Researcher: The target is a multi-sensor hybrid histidine kinase from Cyclobacteriaceae, possibly just one domain: MDQGQKKLYNLVNLEEISGGSQEFINEMIKLFISQAEITIDGFNQAINKKDFATIRDLAHQIKPSIDNIKITTLMPIIREVERLAETEGTSENLALNIDTVNSELEIVIQQLQMELN

The starting minibinder is: SIDEEEFKKLAQEIMKLLYEMRIFGKDNKEIEKELKEAIEKLKKLLGLSDDEFEELEKMAENAENGDISFTEFRKYLQKLYKRAQKQ

Backbone model:
């Protein structure tokens, strides 16, 4: 039934600001992909080093971007990552939530790359 | 009257620069300079008072650090544009 996974995002906000510019939409998509890749790599490095401040900062910084393209399933998980990194960084739940965020971001990256074609 | 196309292009440039500031951090002086220049161009385009310009700078900072969404910031810019059109 699916021609792939259903899209985890929508681009309505980008389309509204684009003024009809597909080039602007594509540039913003590329910037999100870059941020998501930096965030995945940053989470993996920081969790190994127990650098919870970096985890908190990365989660905080990507939240507005997740909202802008409406990745609604990810928002509660990224908020929990931020909260756990701030207060319960040694919890196994932090690492589990990071794995979930990274997995979902990888799917979003793949889907967004298909928009760029 | 205020050129709507010029406003839209400038708003898009500001949004892109805020995104780049978020990704590359505040220590990138080239992006910071371009953002300041774009915001000052918007002040001139819209004829903002000093108080309105100070508010714009604060809203841009809030969008950069994630305290408001890009959707909220875009709506704020549109509000400034509509206000300036009536003057």
């Amino acid at each position: 039934m699916d021609q792939g996974q259903k899209k985890l995002y929508n681009l309505v906000n980008l389309e509204e600001i684009s003024g009809g510019s597909q080039e602007f939409i594509n540039e913003m998509i590329k910037l999100f992909i870059s941020q998501a890749e930096i965030t995945i790599d940053g989470f993996n490095q920081a969790i190994n080093k127990k650098d919870f401040a970096t985890i908190r900062d990365l989660a905080h910084q990507i939240k507005p971007s997740i909202d802008n393209i409406k990745i609604t399933t990810l928002m509660p998980i990224i908020r929990e990552v931020e909260r756990l990194a701030e207060t319960e960084g040694t919890s196994e739940n932090l690492a589990l939530n990071i794995d979930t965020v990274n997995s979902e971001l990888e799917i979003v990256i793949q889907q967004l790359q298909m928009e760029l074609n | 009257s205020i050129d709507e196309e010029e406003f839209k292009k400038l708003a898009q440039e500001i949004m892109k620069l805020l995104y780049e500031m978020r990704i590359f951090g505040k220590d990138n002086k080239e992006i910071e300079k371009e953002l300041k220049e774009a915001i000052e161009k918007l002040k001139k385009l819209l004829g903002l008072s000093d108080d309105e310009f100070e508010e714009l700078e604060k809203m841009a900072e809030n969008a950069e650090n994630g305290d408001i969404s890009f959707t909220e910031f875009r709506k704020y810019l549109q509000k400034l544009y509509k206000r300036a059109q009536k003057q």

Where do they meet?

Modeller: Mostly on the target's helices. The binder's first helix lies across a greasy patch formed by the target's Ile17, Phe24, Met28, Leu31 and Phe32, with polar Gln35 and Ser65 nearby. Later binder segments reach the target's Asn13, His60 and Asn68. All structures and outcomes here are computed, not measured.

Researcher: The binder's Tyr19 packs against the target's Met28, Leu31 and Phe32 and hydrogen-bonds to Ser65. In which direction does Tyr19Ile push binding?

Modeller: Downward, in the prediction. No reliable pose emerges, but a short, branched chain probably covers less of the patch than a ring.

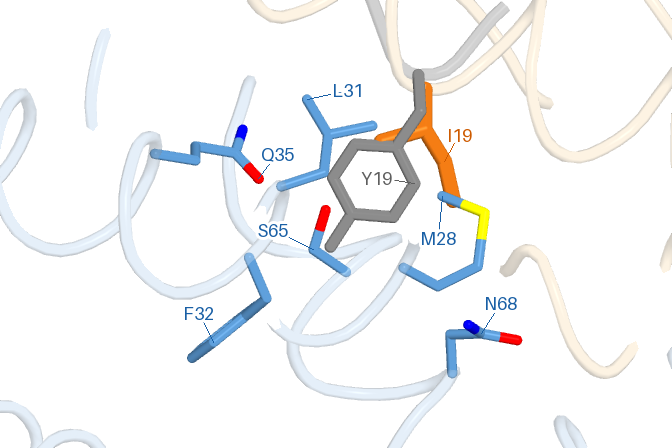
Tyr19Ile near the target's Met28, Leu31 and Phe32, with the old side chain gray, the new one orange and target residues blue. These views use one predicted model apiece and draw its polar contacts as dashes; a bond that most other predictions lack is treated as absent in the text.

Researcher: The binder's Ile23 rests on the target's Leu31 and Gln35, while its Ser69 grazes the target's Asp67. Is the Ile23Gln, Ser69Thr mutant better, worse or the same as the running best?

Modeller: Worse, as modelled, with uncertain placement. Polar glutamine may suit Leu31 poorly, though either replacement could be responsible.

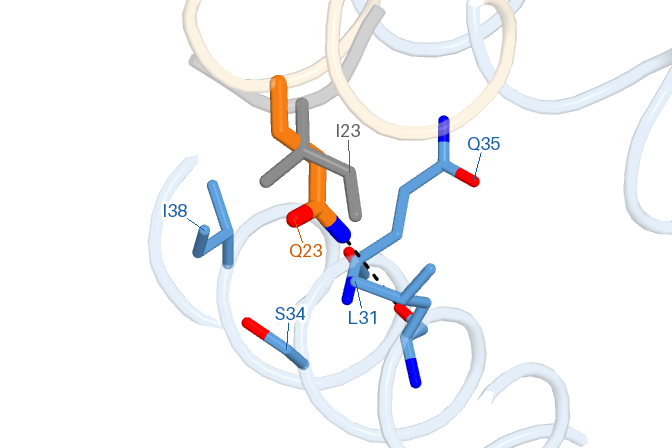
Ile23Gln near the target's Leu31, Gln35 and Ile38.

Researcher: Tell me whether Tyr19Arg, at the ring over the target's Met28, Leu31 and Phe32, affects binding.

Modeller: It seems to: predicted binding weakens greatly, and the pose is unreliable. Burying a charge among greasy residues is probably costly.

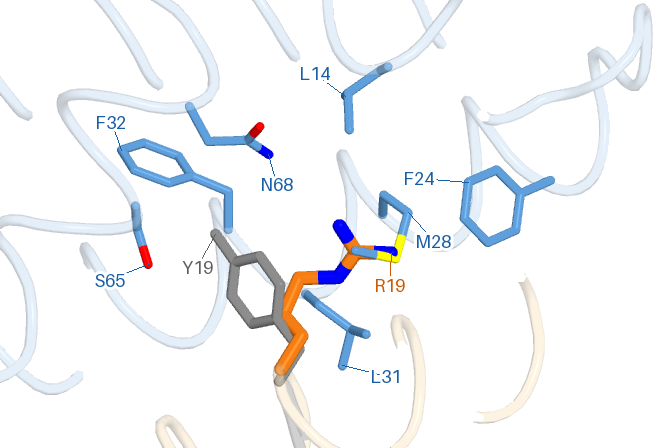
Tyr19Arg, laid onto the earlier pose, near the target's Met28, Leu31 and Phe32.

Researcher: The binder's Arg22 leans on the target's Gln61 and Pro64 and hydrogen-bonds to Ser65. Does binding get worse or better with Arg22Trp?

Modeller: Most likely neither, by the prediction. Tryptophan keeps Pro64 and trades the Ser65 bond for backbone-mediated bonds with Gln61, apparently an even exchange. Arginine stays.

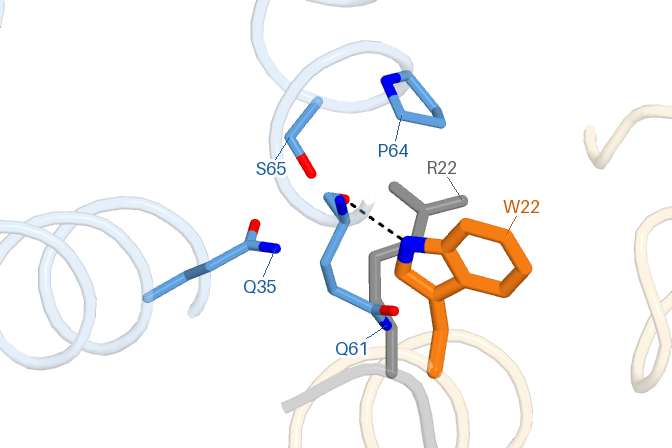
Arg22Trp near the target's Gln61, Pro64 and Ser65.

Researcher: Is this binder improved by Tyr19Gly, which removes the side chain touching the target's Met28, Leu31, Phe32 and Ser65?

Modeller: It appears not; predicted binding worsens, with no dependable pose. Glycine presumably leaves the patch uncovered and may loosen the helix.

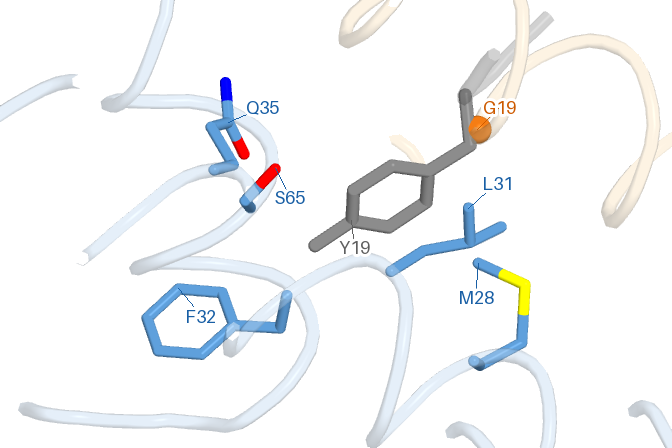
Tyr19Gly near the target's Met28, Leu31 and Phe32.

Researcher: The binder's Glu20 shares the target's Leu31 with Tyr19. In which direction do Tyr19Leu and Glu20Asn together push binding?

Modeller: The prediction points downward, and the binder's position is unclear. Leucine lacks the ring's flat face and asparagine is a poor helix former, so both are plausible causes.

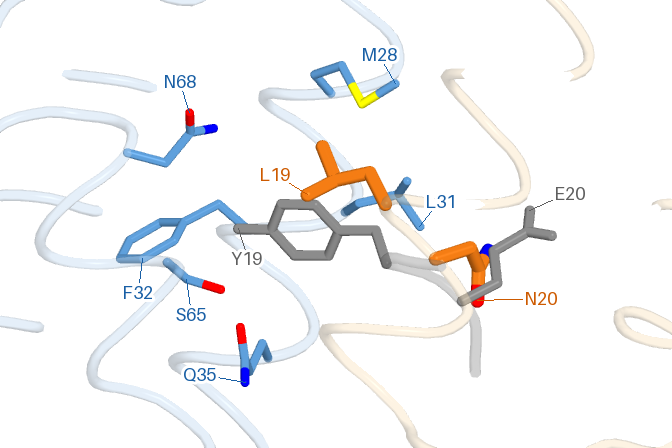
Tyr19Leu and Glu20Asn near the target's Met28, Leu31 and Phe32.

Researcher: Gly66, in a binder loop, only brushes the target's Pro64. Is Gly66Ala better, worse or the same as the running best?

Modeller: Predicted to be far better, making it the running best. Alanine nestles against the target's His60, Gln61 and Pro64. Its methyl probably fills a small gap and may steady the loop. Elsewhere, the binder's Tyr19 gains packing on the target's Gln35 and its Thr71 bonds to the target's Asn68, though Arg22 leaves Pro64.

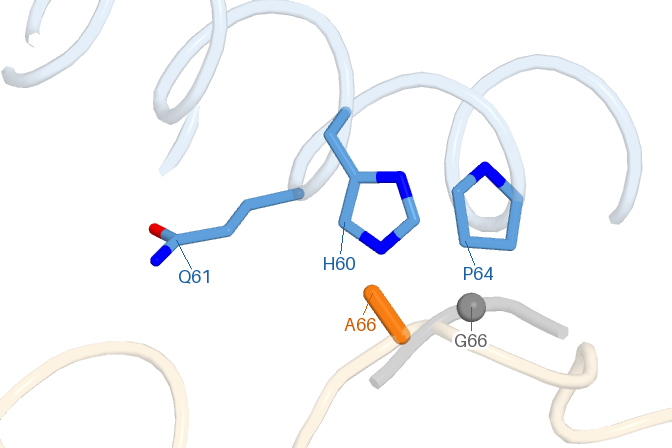
Gly66Ala near the target's His60, Gln61 and Pro64.

Researcher: In that loop, the binder's Asp67 hydrogen-bonds to the target's His60, and Ser69 skims the target's Pro64. Tell me whether Asp67Ser with Ser69Asn affects binding.

Modeller: It seems to: modelled binding weakens sharply. Neither new residue holds a steady contact. The binder's Asn65 also loses its backbone bond to His60, and Ala66 slips off the target's Gln61. The loop's grip seems to matter, but the two replacements can't be separated.

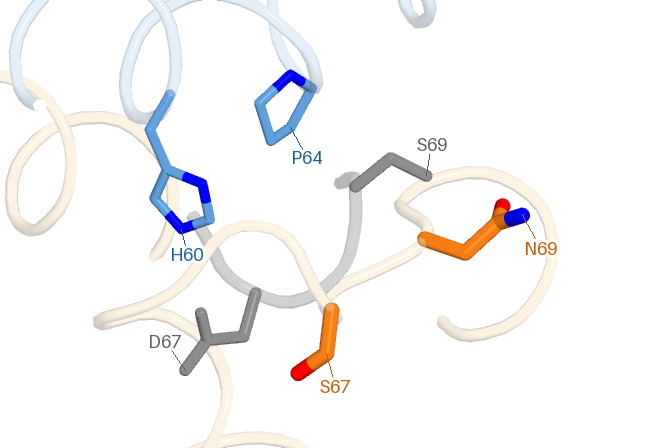
Asp67Ser and Ser69Asn near the target's His60 and Pro64.

Researcher: The binder's Tyr19 now packs on the target's Met28, Leu31 and Gln35, and bonds to Gln35 and Ser65. Does binding get worse or better with Tyr19Met?

Modeller: Worse, the prediction suggests. Methionine touches Met28, Leu31 and Phe32 but no longer Gln35 or Ser65. A flexible chain probably fills this space less well than a rigid ring.

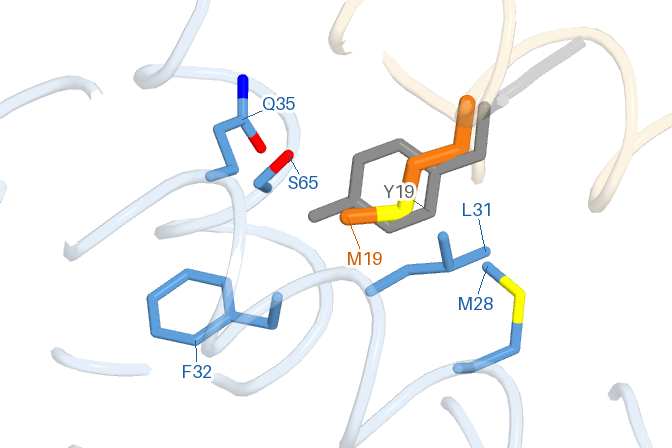
Tyr19Met near the target's Met28, Leu31, Phe32 and Gln35.

Researcher: Is this binder improved by Tyr19Asp, at that same contact with the target's Met28, Leu31, Gln35 and Ser65?

Modeller: It appears not; predicted binding falls steeply, without a trustworthy pose. As with arginine, the likely trouble is charge on a greasy surface.

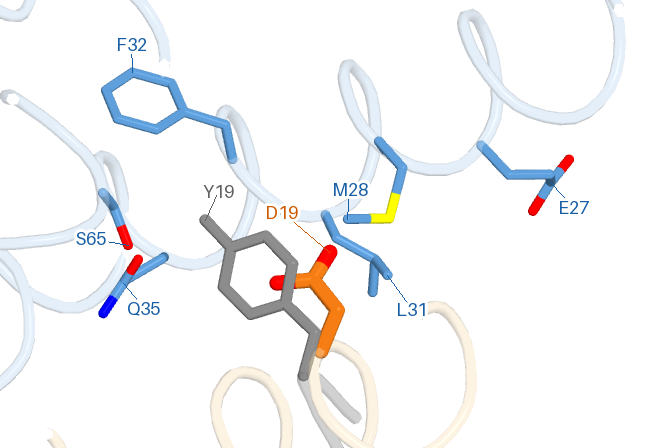
Tyr19Asp, laid onto the earlier pose, near the target's Met28, Leu31 and Phe32.

Researcher: The binder's Glu20 lies against the target's Leu31. In which direction does Glu20Phe push binding?

Modeller: Far downward, as computed, with no clear pose. Phenylalanine ought to suit leucine, so the known contact doesn't explain it. The ring may simply be too bulky here.

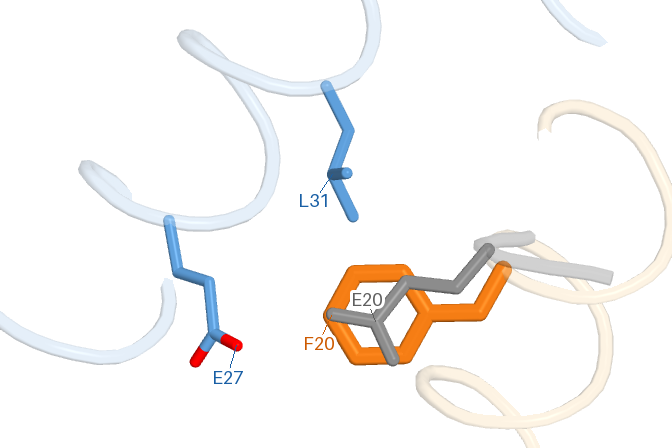
Glu20Phe near the target's Glu27 and Leu31.

Researcher: The binder's Gln12 hydrogen-bonds to the backbone of the target's Ser18 and packs on the target's Phe24. Is Gln12Val better, worse or the same as the running best?

Modeller: Much worse, in the model. Valine keeps Phe24, but its side chain cannot hydrogen-bond. The binder's Tyr19 also loses the target's Leu31 and Gln35, suggesting that the Ser18 bond helps position the helix.

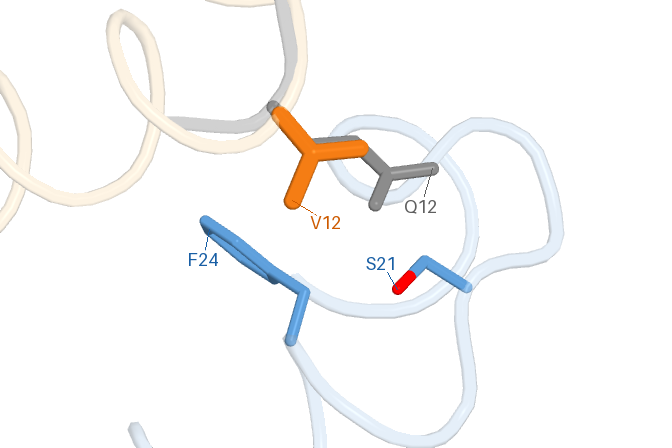
Gln12Val, with the old binder laid onto the new pose, near the target's Ser21 and Phe24.

Researcher: The binder's Lys16, initially salt-bridged to the target's Glu27, now just packs against it. Tell me whether Lys16Ile affects binding.

Modeller: It seems to: predicted binding improves, and this becomes the running best. Isoleucine keeps Glu27 and adds the target's Phe24. Extending the hydrophobic contact appears more useful here than a positive charge.

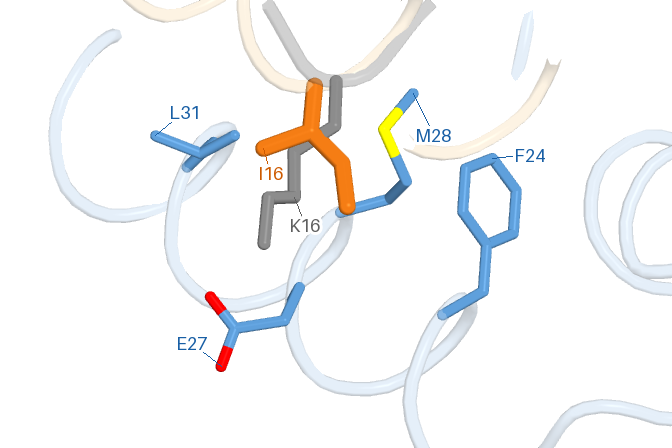
Lys16Ile near the target's Phe24, Glu27, Met28 and Leu31.

Researcher: The binder's Met15 also sits on the target's Phe24. Does binding get worse or better with Met15Lys?

Modeller: Most likely far worse; the prediction yields no convincing pose. Lysine is similar in length but probably forces a charge into hydrophobic surroundings.

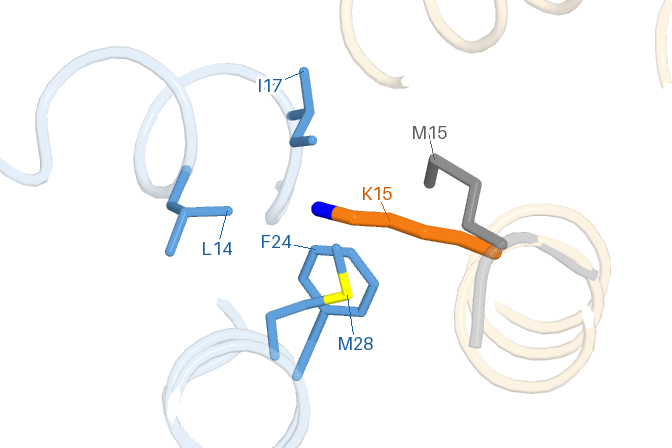
Met15Lys, laid onto the earlier pose, near the target's Ile17, Phe24 and Met28.

Researcher: The binder's Ala66 touches the target's His60, Gln61 and Pro64, and its Phe70 touches the target's Met28. Is this binder improved by Ala66Ser with Phe70Arg?

Modeller: It appears not; modelled binding worsens. Serine keeps only Pro64, while arginine leaves Met28 and bonds to the target's Ser65. The binder's Arg22, Asp67 and Thr71 lose bonds to Ser65, His60 and Asn68, respectively. Both replacements give up nonpolar packing, so either might be the cause.

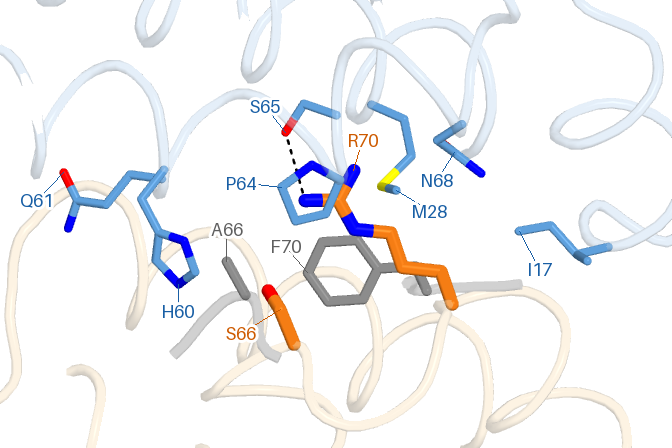
Ala66Ser and Phe70Arg near the target's Met28, His60, Pro64 and Ser65.

Researcher: The binder's Tyr19 and Arg22 both bond to the target's Ser65, with Tyr19 also on Met28, Leu31 and Gln35. In which direction do Tyr19Trp and Arg22Gln push binding?

Modeller: Steeply downward, by the prediction. Tryptophan retains the hydrogen bonds and covers the patch, but glutamine hardly reaches the target. The binder's Met15 and Phe70 lose the target's Phe24 and Met28. The larger ring may wedge its neighbours away, although Arg22Gln could also contribute.

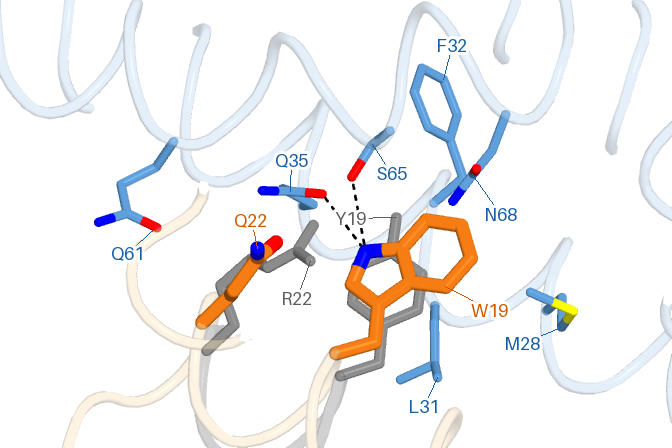
Tyr19Trp and Arg22Gln near the target's Met28, Leu31, Gln35 and Ser65.

Researcher: Again at the ring meeting the target's Met28, Leu31, Gln35 and Ser65, is Tyr19Val better, worse or the same as the running best?

Modeller: Worse, as predicted. Valine reaches only Met28 and Leu31, and seems too small to span the site.

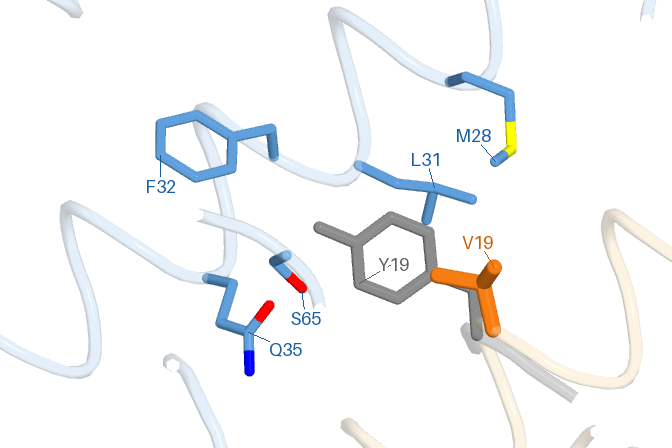
Tyr19Val near the target's Met28, Leu31 and Gln35.

Researcher: The binder's Gln12 still holds the target's Ser18 backbone and Phe24, while Glu13 has no steady contact. Tell me whether Gln12Asn with Glu13Lys affects binding.

Modeller: It seems to: computed binding improves, and both carry into the running best. Asparagine keeps both contacts, lysine makes no lasting one, and the binder's Tyr19 gains the target's Phe32. A shorter amide might seat the helix more closely, or the charge reversal might help; the contacts don't settle which.

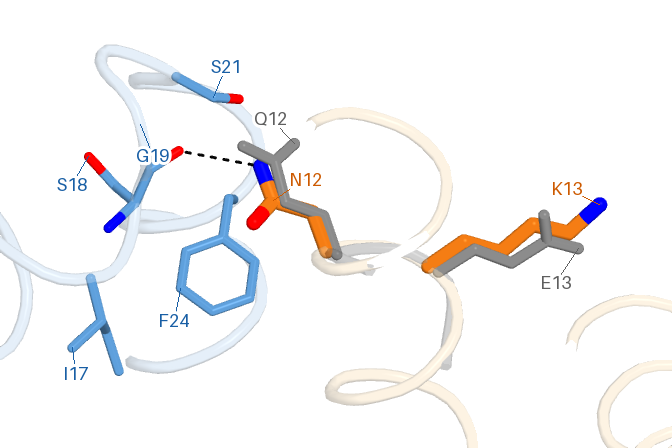
Gln12Asn and Glu13Lys near the target's Ser18 and Phe24.

Researcher: The binder's Tyr19 now packs on the target's Met28, Leu31, Phe32 and Gln35, and bonds to Gln35 and Ser65. Does binding get worse or better with Tyr19Phe?

Modeller: Most likely neither, in the model, so tyrosine stays. Phenylalanine keeps the packing without the hydrogen bonds, suggesting that the ring matters much more than the hydroxyl.

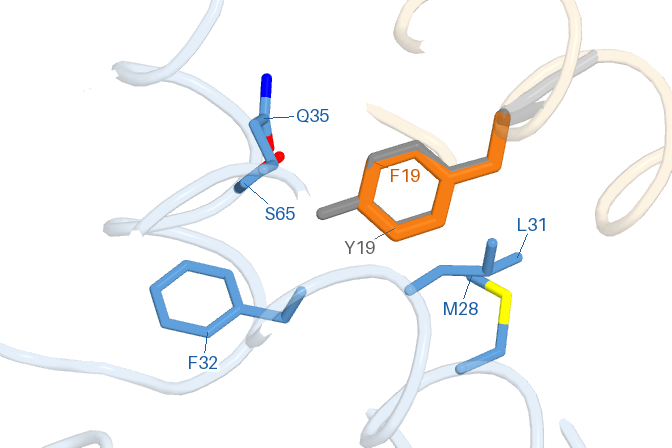
Tyr19Phe near the target's Met28, Leu31, Phe32, Gln35 and Ser65.

Researcher: Which design is best overall?

Modeller: The one carrying Gly66Ala, Lys16Ile, Gln12Asn and Glu13Lys. It has a confidently modelled interface and is predicted to bind far better than the start: SIDEEEFKKLANKIMILLYEMRIFGKDNKEIEKELKEAIEKLKKLLGLSDDEFEELEKMAENAENADISFTEFRKYLQKLYKRAQKQ

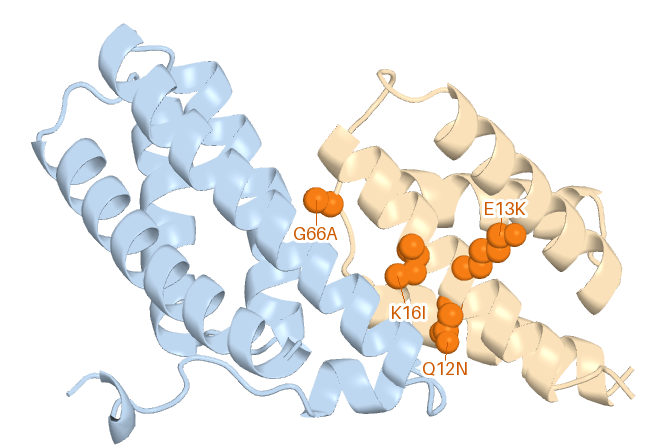
The final complex, with the target pale blue, the binder pale orange and side chains that differ from the start as orange spheres.

Researcher: What does this target want from a binder?

Modeller: The predictions favor a helix that covers its greasy patch. Binder position 19 suits tyrosine or phenylalanine over the target's Met28, Leu31 and Phe32. Positions 15 and 16 suit hydrophobic side chains against the target's Phe24, and position 12 an amide bonding to the target's Ser18 backbone. In the loop, alanine at 66 fits against the target's His60, Gln61 and Pro64. The binder's Asp67, Ile23 and Phe70 look worth keeping, though each changes only in a double mutant. Position 22 accepts arginine or tryptophan.

The predictions disfavor charge at binder positions 15 and 19, small or aliphatic residues at 19, valine at 12 and phenylalanine at 20. Added hydrophobicity seems to help only where its shape fits and the polar anchors at the edges survive.